Side-chain choices in a minibinder against a DUF306 protein

The site on this DUF306 domain-containing protein from Hyphomicrobiales posed a mixed chemical problem. Its strands and loops presented nonpolar side chains among charged groups and exposed backbone, so a binder had to cover greasy surface without stripping polar atoms of their hydrogen-bond partners.

The target sequence: MIRRLGYAVILAAMAAPMLMPSDALAQRRQQMPSREELGTSQSAPIQQQEKNFPLGASWTAVSLNGKPIADRRATLQVDGNLRGTGFGGCNTFSAAAYPLRAQGFAVGPLALTKRTCDKGLSEFERSFLTALRATQKWDLVEGKLVLRGGAGELRFDRAL

The starting minibinder, 83 residues long: QPTEILIRSAKLKNGKYVVVMLNKDSGDLQIFIYPASEEGRKEALEFFRRFYDEPPPPGYRVKLFSSKKDIELFEKIIKKLNQ

Structure prediction before any mutation:
């Protein structure tokens, strides 16, 4: 019986109102049994190690996978709408960028402008955005933002 | 009062998948479109589930488009995307 509620018992009723795809993506759930309903109490002290992501700050990328990034060519900001925006070296980009508890980080699909740049800059931008898109965790280390995930590590200095 | 983020996904008529996020306080609307493929479906579902199921940052609350008014807005967005 491995029922965990993390997903709550799902009743499709709420999702029925309109354009329901016929598939699992139909999000047929979310009716009442929200996560708050399970407030049993008596256990689990929490660990006091969480950091808060500094929404609204601007960041300049300074390394990718340990290699320095020249000329501060790549940037990131995550605003209060949980939108990430920045410059990848050639194009500006935007995506959902969602700092999660336990220092998790989720990045949605990127939208980019359509400029053409030289091969070196375009290759850098692809690597930077690939690492950004694959981010799963964030950290703050001595005021620097660190993003880590399946395609590597990015480090940023705070921009002025 | 926490900032309310509404989220919901759907499949478009052209087979692509979409996730819509609305910040109810600011009115900011973000629309993410995924390819009409099994990979696109899985990515859209995983993105939606991470945002909905994982705890949000402090000061934020994530909800579905579930009130009558919010569902009507979601319908209008999907209708425009299907044009």
């Amino acid at each position: 019986m491995i029922r965990r509620l993390g997903y709550a018992v799902i009743l499709a009723a709420m999702a029925a109102p309109m354009l329901m795809p016929s598939d699992a993506l139909a999000q047929r759930r979310q009716q009442m049994p929200s996560r708050e309903e399970l407030g049993t109490s008596q256990s689990a002290p929490i660990q006091q190690q969480e950091k808060n992501f500094p929404l609204g700050a601007s960041w300049t990328a300074v390394s990718l996978n340990g290699k320095p990034i020249a000329d501060r060519r790549a940037t990131l900001q995550v605003d209060g709408n949980l939108r990430g925006t920045g410059f990848g070296g050639c194009n500006t980009f935007s995506a959902a960028a969602y700092p999660l508890r336990a220092q998790g980080f989720a990045v949605g699909p990127l939208a980019l402008t359509k400029r053409t740049c030289d091969k070196g800059l375009s290759e850098f931008e692809r690597s930077f955005l690939t690492a950004l898109r694959a981010t799963q965790k964030w950290d703050l280390v001595e005021g620097k933002l660190v993003l880590r995930g399946g395609a590597g590590e990015l480090r940023f200095d705070r921009a002025l | 009062q926490p900032t309310e983020i509404l989220i919901r996904s759907a499949k478009l008529k052209n087979g692509k998948y979409v996730v819509v996020m609305l910040n109810k306080d600011s009115g900011d609307l973000q629309i993410f479109i995924y390819p009409a493929s099994e990979e696109g479906r899985k990515e859209a579902l995983e993105f939606f589930r991470r945002f909905y199921d994982e705890p949000p940052p402090p000061g934020y609350r994530v909800k579905l488009f579930s009130s009558k008014k919010d569902i009507e807005l979601f319908e209008k967005i999907i209708k425009k995307l299907n044009q």

Everything said here about binding, structures and outcomes alike, came from computational prediction rather than measurement. Each candidate was made from the running best, initially the starting design, and compared with it.

1. The first candidate put glutamine in place of Pro55, a binder loop residue that lay against target Arg101 and shared a backbone-to-backbone hydrogen bond with it. The ranking was essentially unchanged, and the starting design stayed. In a shifted pose, Gln55 touched target Leu100 and bonded to the Arg101 backbone, apparently trading one attachment for a comparable one.

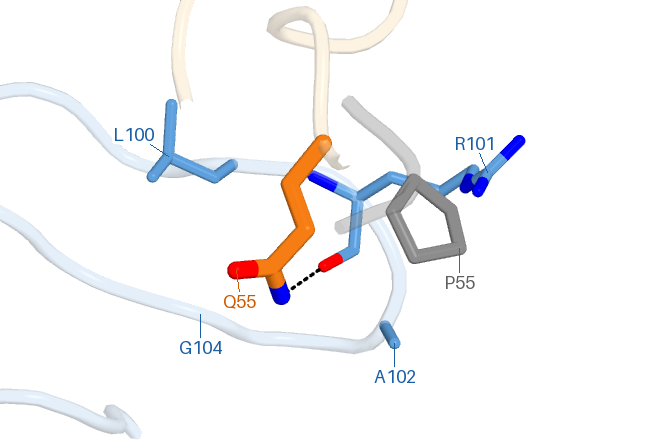
Glutamine (orange) in place of Pro55 (gray), with target Leu100, Arg101 and Gly104 in blue. Here and below, any dashes link polar atoms that lie close in one sampled model; the description keeps to bonds found in a majority of the models.

2. Aspartate went in place of Glu75, which sat in the binder's second helix without steady target contact. The predicted effect was neutral, and the mutation was dropped. Asp75 was equally unengaged. Elsewhere, binder Pro57 met target Leu82, while binder Glu43 lost its salt bridge to target Arg133.

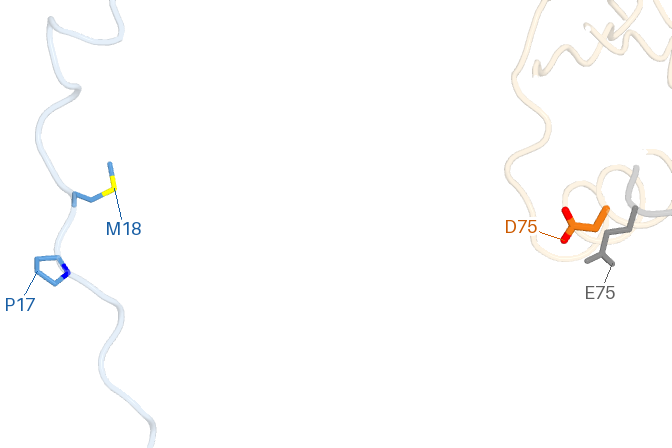
Aspartate in place of Glu75, with target Pro17 and Met18.

3. This candidate combined isoleucine in place of Phe51, which rested on target Tyr98 from the first helix, with arginine in place of Ile71, a second-helix residue lacking a steady partner. It ranked higher and became the running best. Ile51 still met Tyr98, and Arg71 made no lasting contact. The backbone of binder Pro56 gained a hydrogen bond to target Arg101, and binder Pro57 reached target Leu82. A smaller hydrophobe may have let the neighboring loop settle, but neither mutation was tested alone.

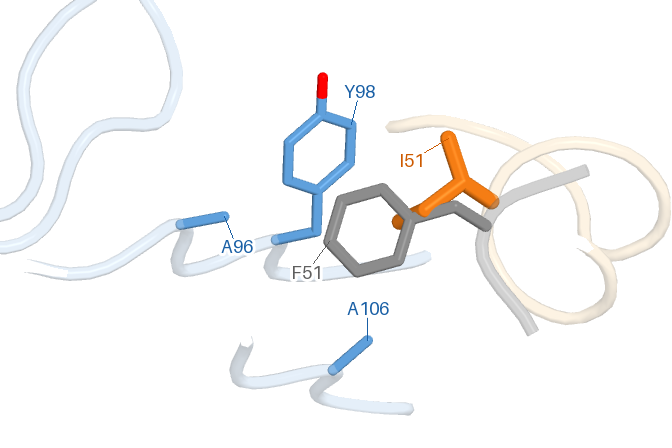
Isoleucine in place of Phe51, with target Ala96, Tyr98 and Ala106.

4. Proline was tried in place of Ser26, a loop residue hydrogen-bonded to target Asn81. The modelled interface deteriorated, so serine stayed. Pro26 only grazed Asn81. Proline has neither a polar side chain nor a backbone NH, and the missing bond was a likely cause.

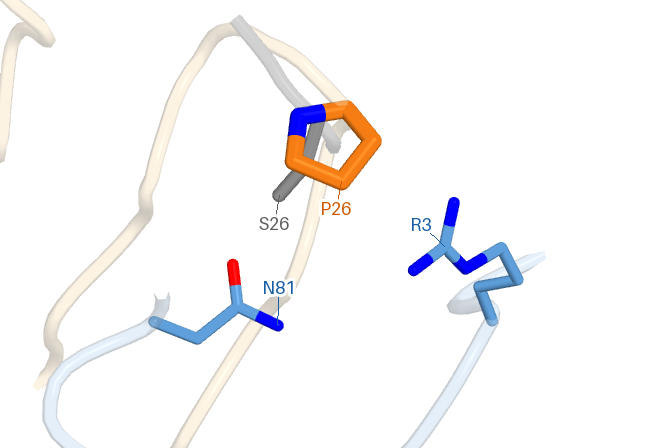
Proline in place of Ser26, with target Arg3 and Asn81 and the old binder overlaid on the new pose.

5. Next came glutamine in place of Pro57, the loop residue now touching target Leu82. The modelled interface improved, and the mutation was carried forward. Gln57 lay against target Asn52, Phe53 and Pro99, hydrogen-bonded to the Phe53 backbone, and paired its own backbone with that of Pro99. Removing proline frees a backbone NH and relaxes the chain's geometry, which, together with a longer side chain, probably helped the loop engage.

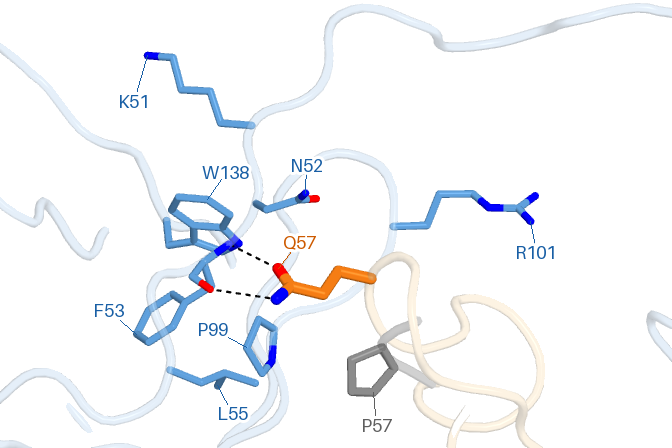
Glutamine in place of Pro57, with target Asn52, Phe53 and Pro99.

6. Asparagine in place of Tyr52 altered a first-helix position with no consistent target contact. The candidate ranked about level and was set aside. Asn52 found no partner either, suggesting that the aromatic ring had contributed little to the interface.

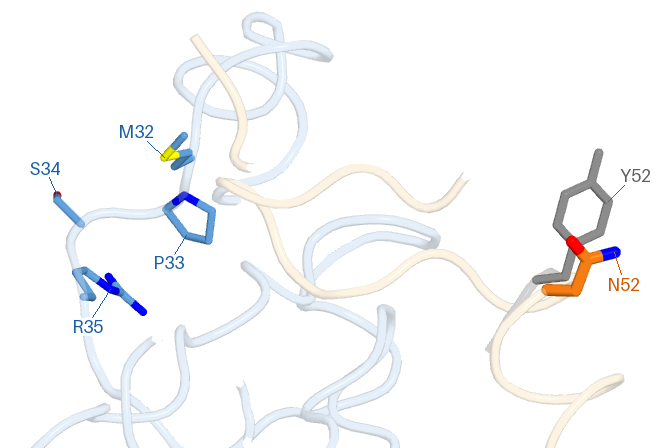
Asparagine in place of Tyr52, with target Met32, Pro33, Ser34 and Arg35.

7. In the binder's fourth strand, tyrosine went in place of Val62, which had no steady hold on the target. The predicted effect was negative, and valine was retained. Yet Tyr62 contacted target Tyr98 and Leu100 and hydrogen-bonded to the backbone of target Pro99. These gains did not explain the result, though accommodating the larger ring may have compromised the overall fit.

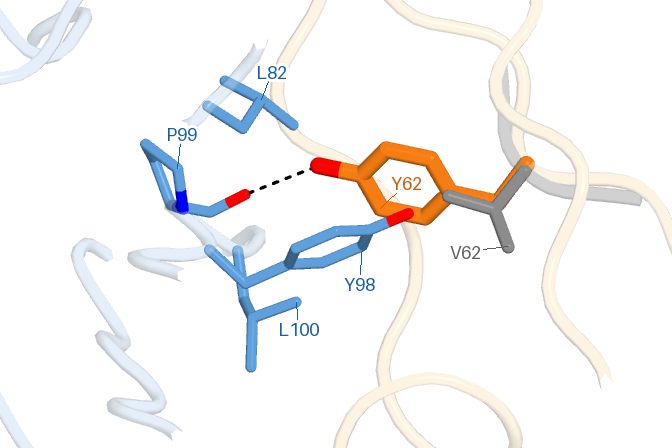
Tyrosine in place of Val62, with target Tyr98, Pro99 and Leu100 and the old binder overlaid on the new pose.

8. Asparagine was put in place of Phe32, a third-strand residue lying across target Ala96 and Pro109. This candidate ranked far higher and became the running best. Asn32 kept only the Pro109 contact, but other binder residues gained: Met21 reached Ala96, the Leu29 backbone bonded to target Arg83, and Gln30 bonded to the backbone of target Leu82. The bulky ring had plausibly kept the binder's sheet from seating well, so the benefit of shrinking it appeared at neighboring positions.

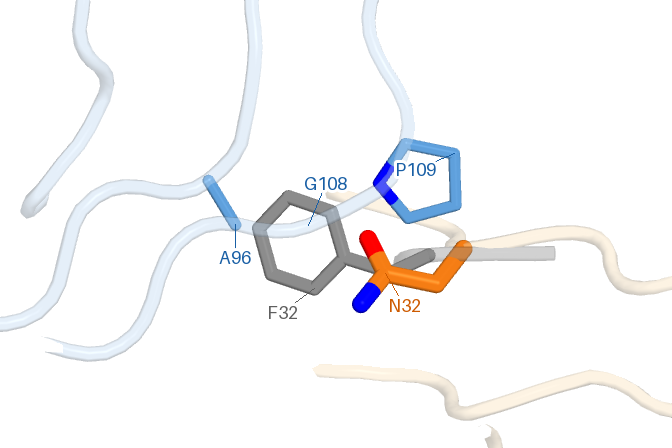
Asparagine in place of Phe32, with target Ala96, Gly108 and Pro109.

9. Tyrosine in place of Arg49 changed a first-helix residue that only brushed target Met32. The ranking held steady, and arginine stayed. Tyr49 made a similarly faint contact with target Pro33, consistent with a peripheral position. Binder Gln30 lost its bond to the target Ala96 backbone, and binder Pro58 left target Arg101, without evident cost.

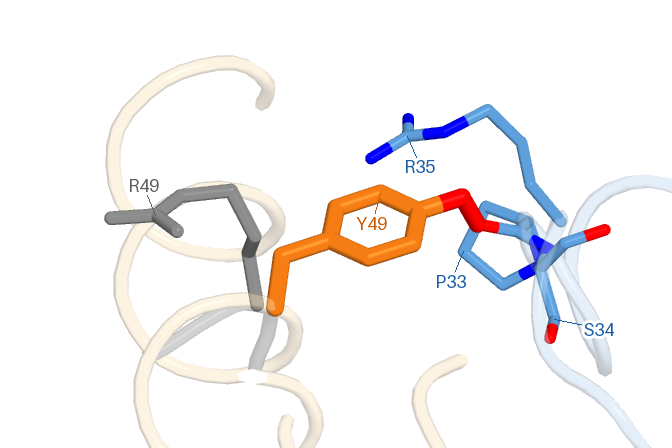
Tyrosine in place of Arg49, with target Pro33, Ser34 and Arg35 and the old binder overlaid on the new pose.

10. Valine went in place of Tyr60, which reached from the fourth strand to target Leu55 and Leu82 and hydrogen-bonded to the backbone of target Gly80. The modelled interface neither improved nor deteriorated, so tyrosine remained. Val60 kept only Leu82, while binder Ile5 lost target Tyr98 and binder Pro56 lost Leu82. A modest nonpolar contact may have sufficed here.

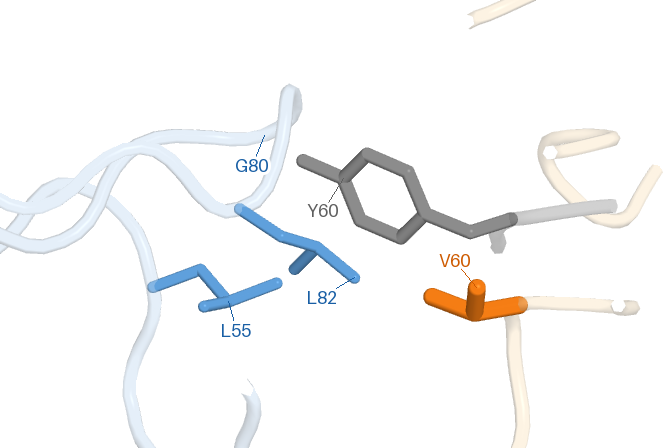
Valine in place of Tyr60, with target Leu55, Gly80 and Leu82.

11. Glutamate was tried in place of Asp53, a first-helix residue in marginal contact with target Met32. The predicted effect was negligible, leaving the running best as it was. Glu53 had no steady partner, and binder Pro58 slipped off target Arg101. Extending the same charge by one carbon apparently reached nothing useful.

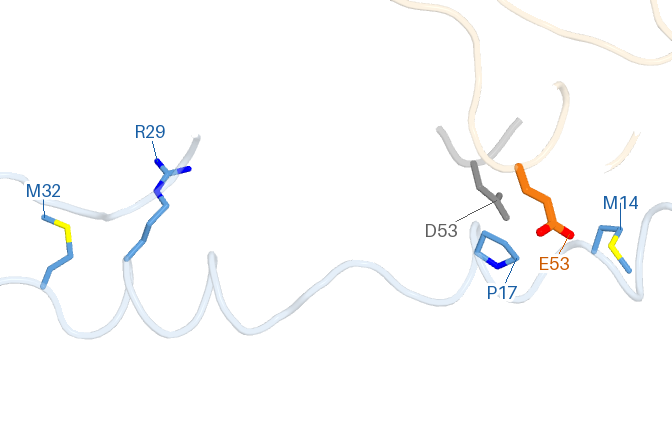
Glutamate in place of Asp53, with target Met14, Arg29 and Met32.

12. On the first strand, leucine went in place of Ser9, which skimmed target Ile10. The candidate ranked about the same and was not kept. Leu9 made no stable contact, and binder Pro58 again lost target Arg101. The added hydrophobic surface presumably found nothing to bury itself against.

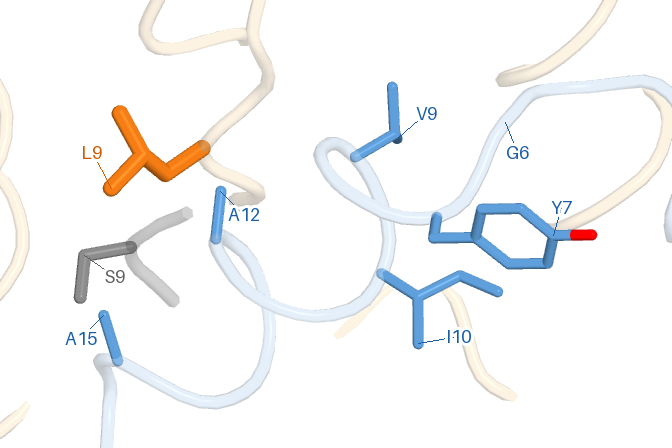
Leucine in place of Ser9, with target Gly6, Val9 and Ile10.

13. Two loop mutations came together: aspartate in place of Ser26, a hydrogen-bond partner of target Asn81, and lysine in place of Leu64, which lacked steady target contact. Their joint predicted effect was neutral, and neither was adopted. Asp26 preserved the Asn81 bond, while Lys64 remained unengaged. Set beside the proline result, this suggested that hydrogen bonding at position 26 mattered more than serine itself.

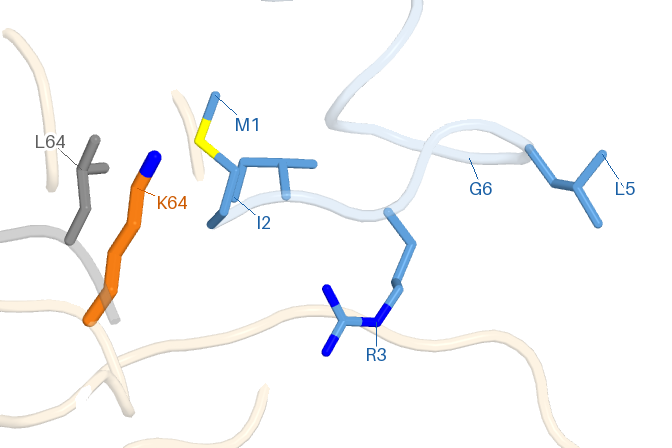
Lysine in place of Leu64, with target Met1, Ile2 and Arg3.

14. This candidate paired tryptophan in place of Gln30 with glutamate in place of Tyr52. From the third strand, Gln30 had bonded to the backbones of target Asn81, Leu82 and Ala96 and leaned on target Arg83 and Ala96, while Tyr52 now grazed target Gly6. The ranking hardly moved, and the running best stood. Trp30 covered target Arg83, Ser94, Ala95 and Ala96 without those bonds, and Glu52 had no steady contact. Binder Tyr60 gained packing against target Gly80, and binder Pro58 lost target Arg101. Broader packing may have offset the lost hydrogen bonds.

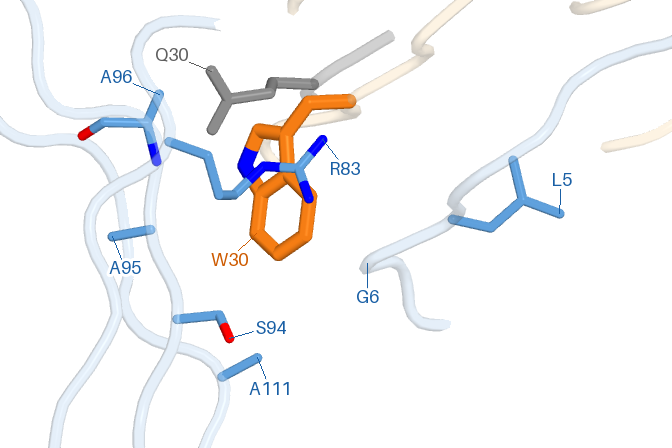
Tryptophan in place of Gln30, with target Arg83, Ser94, Ala95 and Ala96.

15. Leucine in place of Gln30 changed only that residue, with its bonds to the target backbone. The candidate ranked neither better nor worse, and glutamine stayed. Leu30 retained the packing against target Arg83 and Ala96 but none of the bonds, and binder Ile5 lost target Tyr98. Filling this space seemed to be enough, even with a nonpolar side chain.

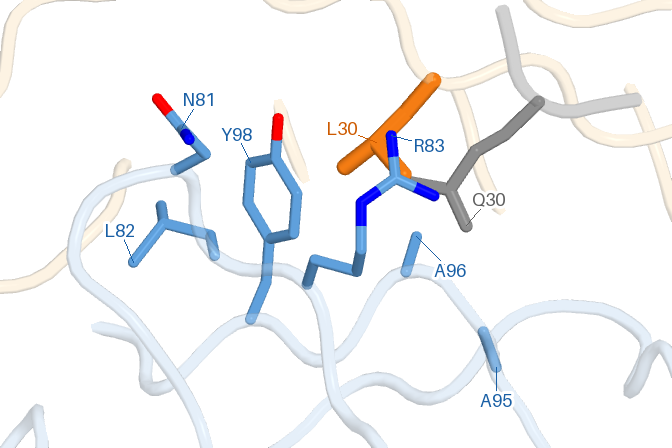
Leucine in place of Gln30, with target Asn81, Leu82, Arg83 and Ala96.

16. Phenylalanine went in place of both Arg8, a first-strand residue lightly touching target Val9, and Gln30, with its backbone bonds and its packing against target Arg83 and Ala96. The candidate ranked far worse and was discarded. The prediction could not place the binder reliably, so no new contacts could be read. Because position 30 had tolerated tryptophan and leucine, lost hydrogen bonds alone were an unlikely cause. The change at position 8, phenylalanine's particular shape at 30, or the combination could have been responsible.

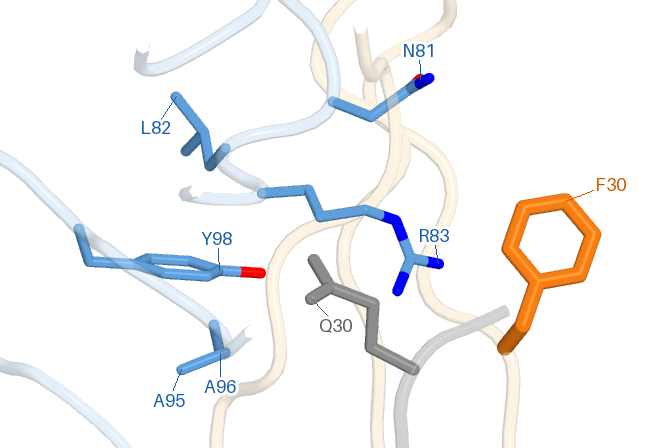
Phenylalanine in place of Gln30, overlaid on the earlier design's pose, with target Asn81, Arg83 and Ala96.

17. Tryptophan was put in place of Gln57, which touched target Asn52 and Phe53 and bonded to the backbones of target Phe53 and Pro99. The predicted effect was neutral, and glutamine was retained. Trp57 lay instead against target Glu50 and Arg101. Binder Ile51 gained target Leu100, binder Pro58 gained target Asn52, and binder Glu54 paired backbones with Arg101. Meanwhile, binder Ile5 and Met21 lost target Tyr98, and Met21 also lost target Ala96. The gains and losses apparently balanced.

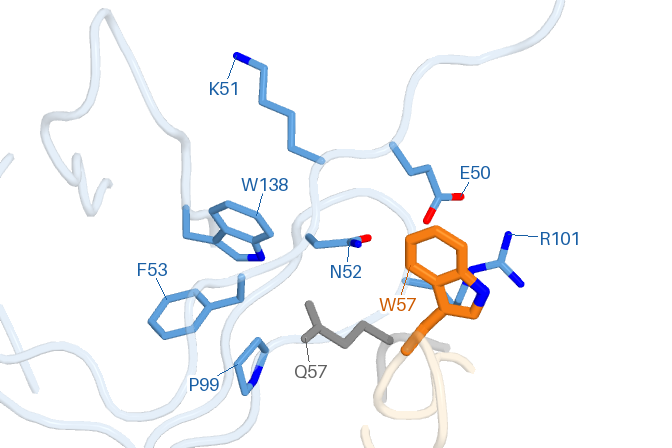
Tryptophan in place of Gln57, with target Glu50, Asn52, Phe53 and Arg101.

The best design overall was candidate 8, which ranked far higher than the start and had a confidently predicted interface. It carried asparagine in place of Phe32, isoleucine in place of Phe51, glutamine in place of Pro57 and arginine in place of Ile71.

Its sequence: QPTEILIRSAKLKNGKYVVVMLNKDSGDLQINIYPASEEGRKEALEFFRRIYDEPPQPGYRVKLFSSKKDRELFEKIIKKLNQ

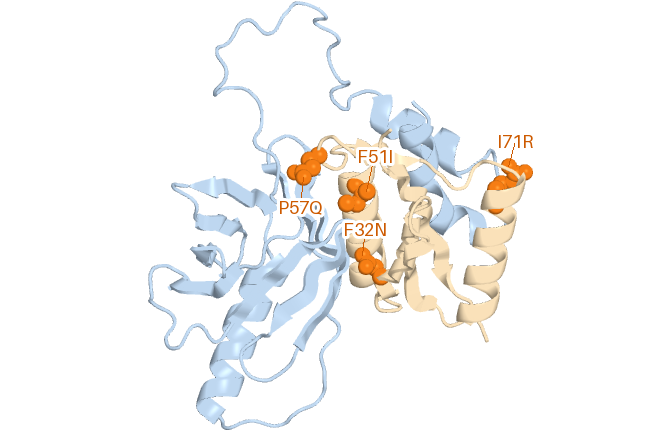
The whole final complex, with the target pale blue, the binder pale orange and side chains that differ from the start as orange spheres.

The predictions favored a binder that met target Asn81 and Arg83 with polar groups, supplied by Asn23, a hydrogen-bonding residue at 26 and the salt-bridging Asp28. Nonpolar binder residues covered the adjoining surface: Ile5, Met21 and Ile51 on target Tyr98, Phe47 on target Ala106 through Gly108, and tyrosine or valine at 60 on target Leu82. Binder Arg50 and Pro55 added hydrogen bonds to the target backbone. Many of these positions were never varied, so their roles rested on modelled contacts alone.

The clearest predicted preferences in the binder were for the smaller, polar asparagine over phenylalanine at 32, and for a longer side chain, glutamine or tryptophan, over proline at 57. Position 30 accepted glutamine, leucine or tryptophan, each covering target Arg83 and Ala96. The predictions argued against proline at 26, tyrosine at 62, and phenylalanines at 8 and 30 together.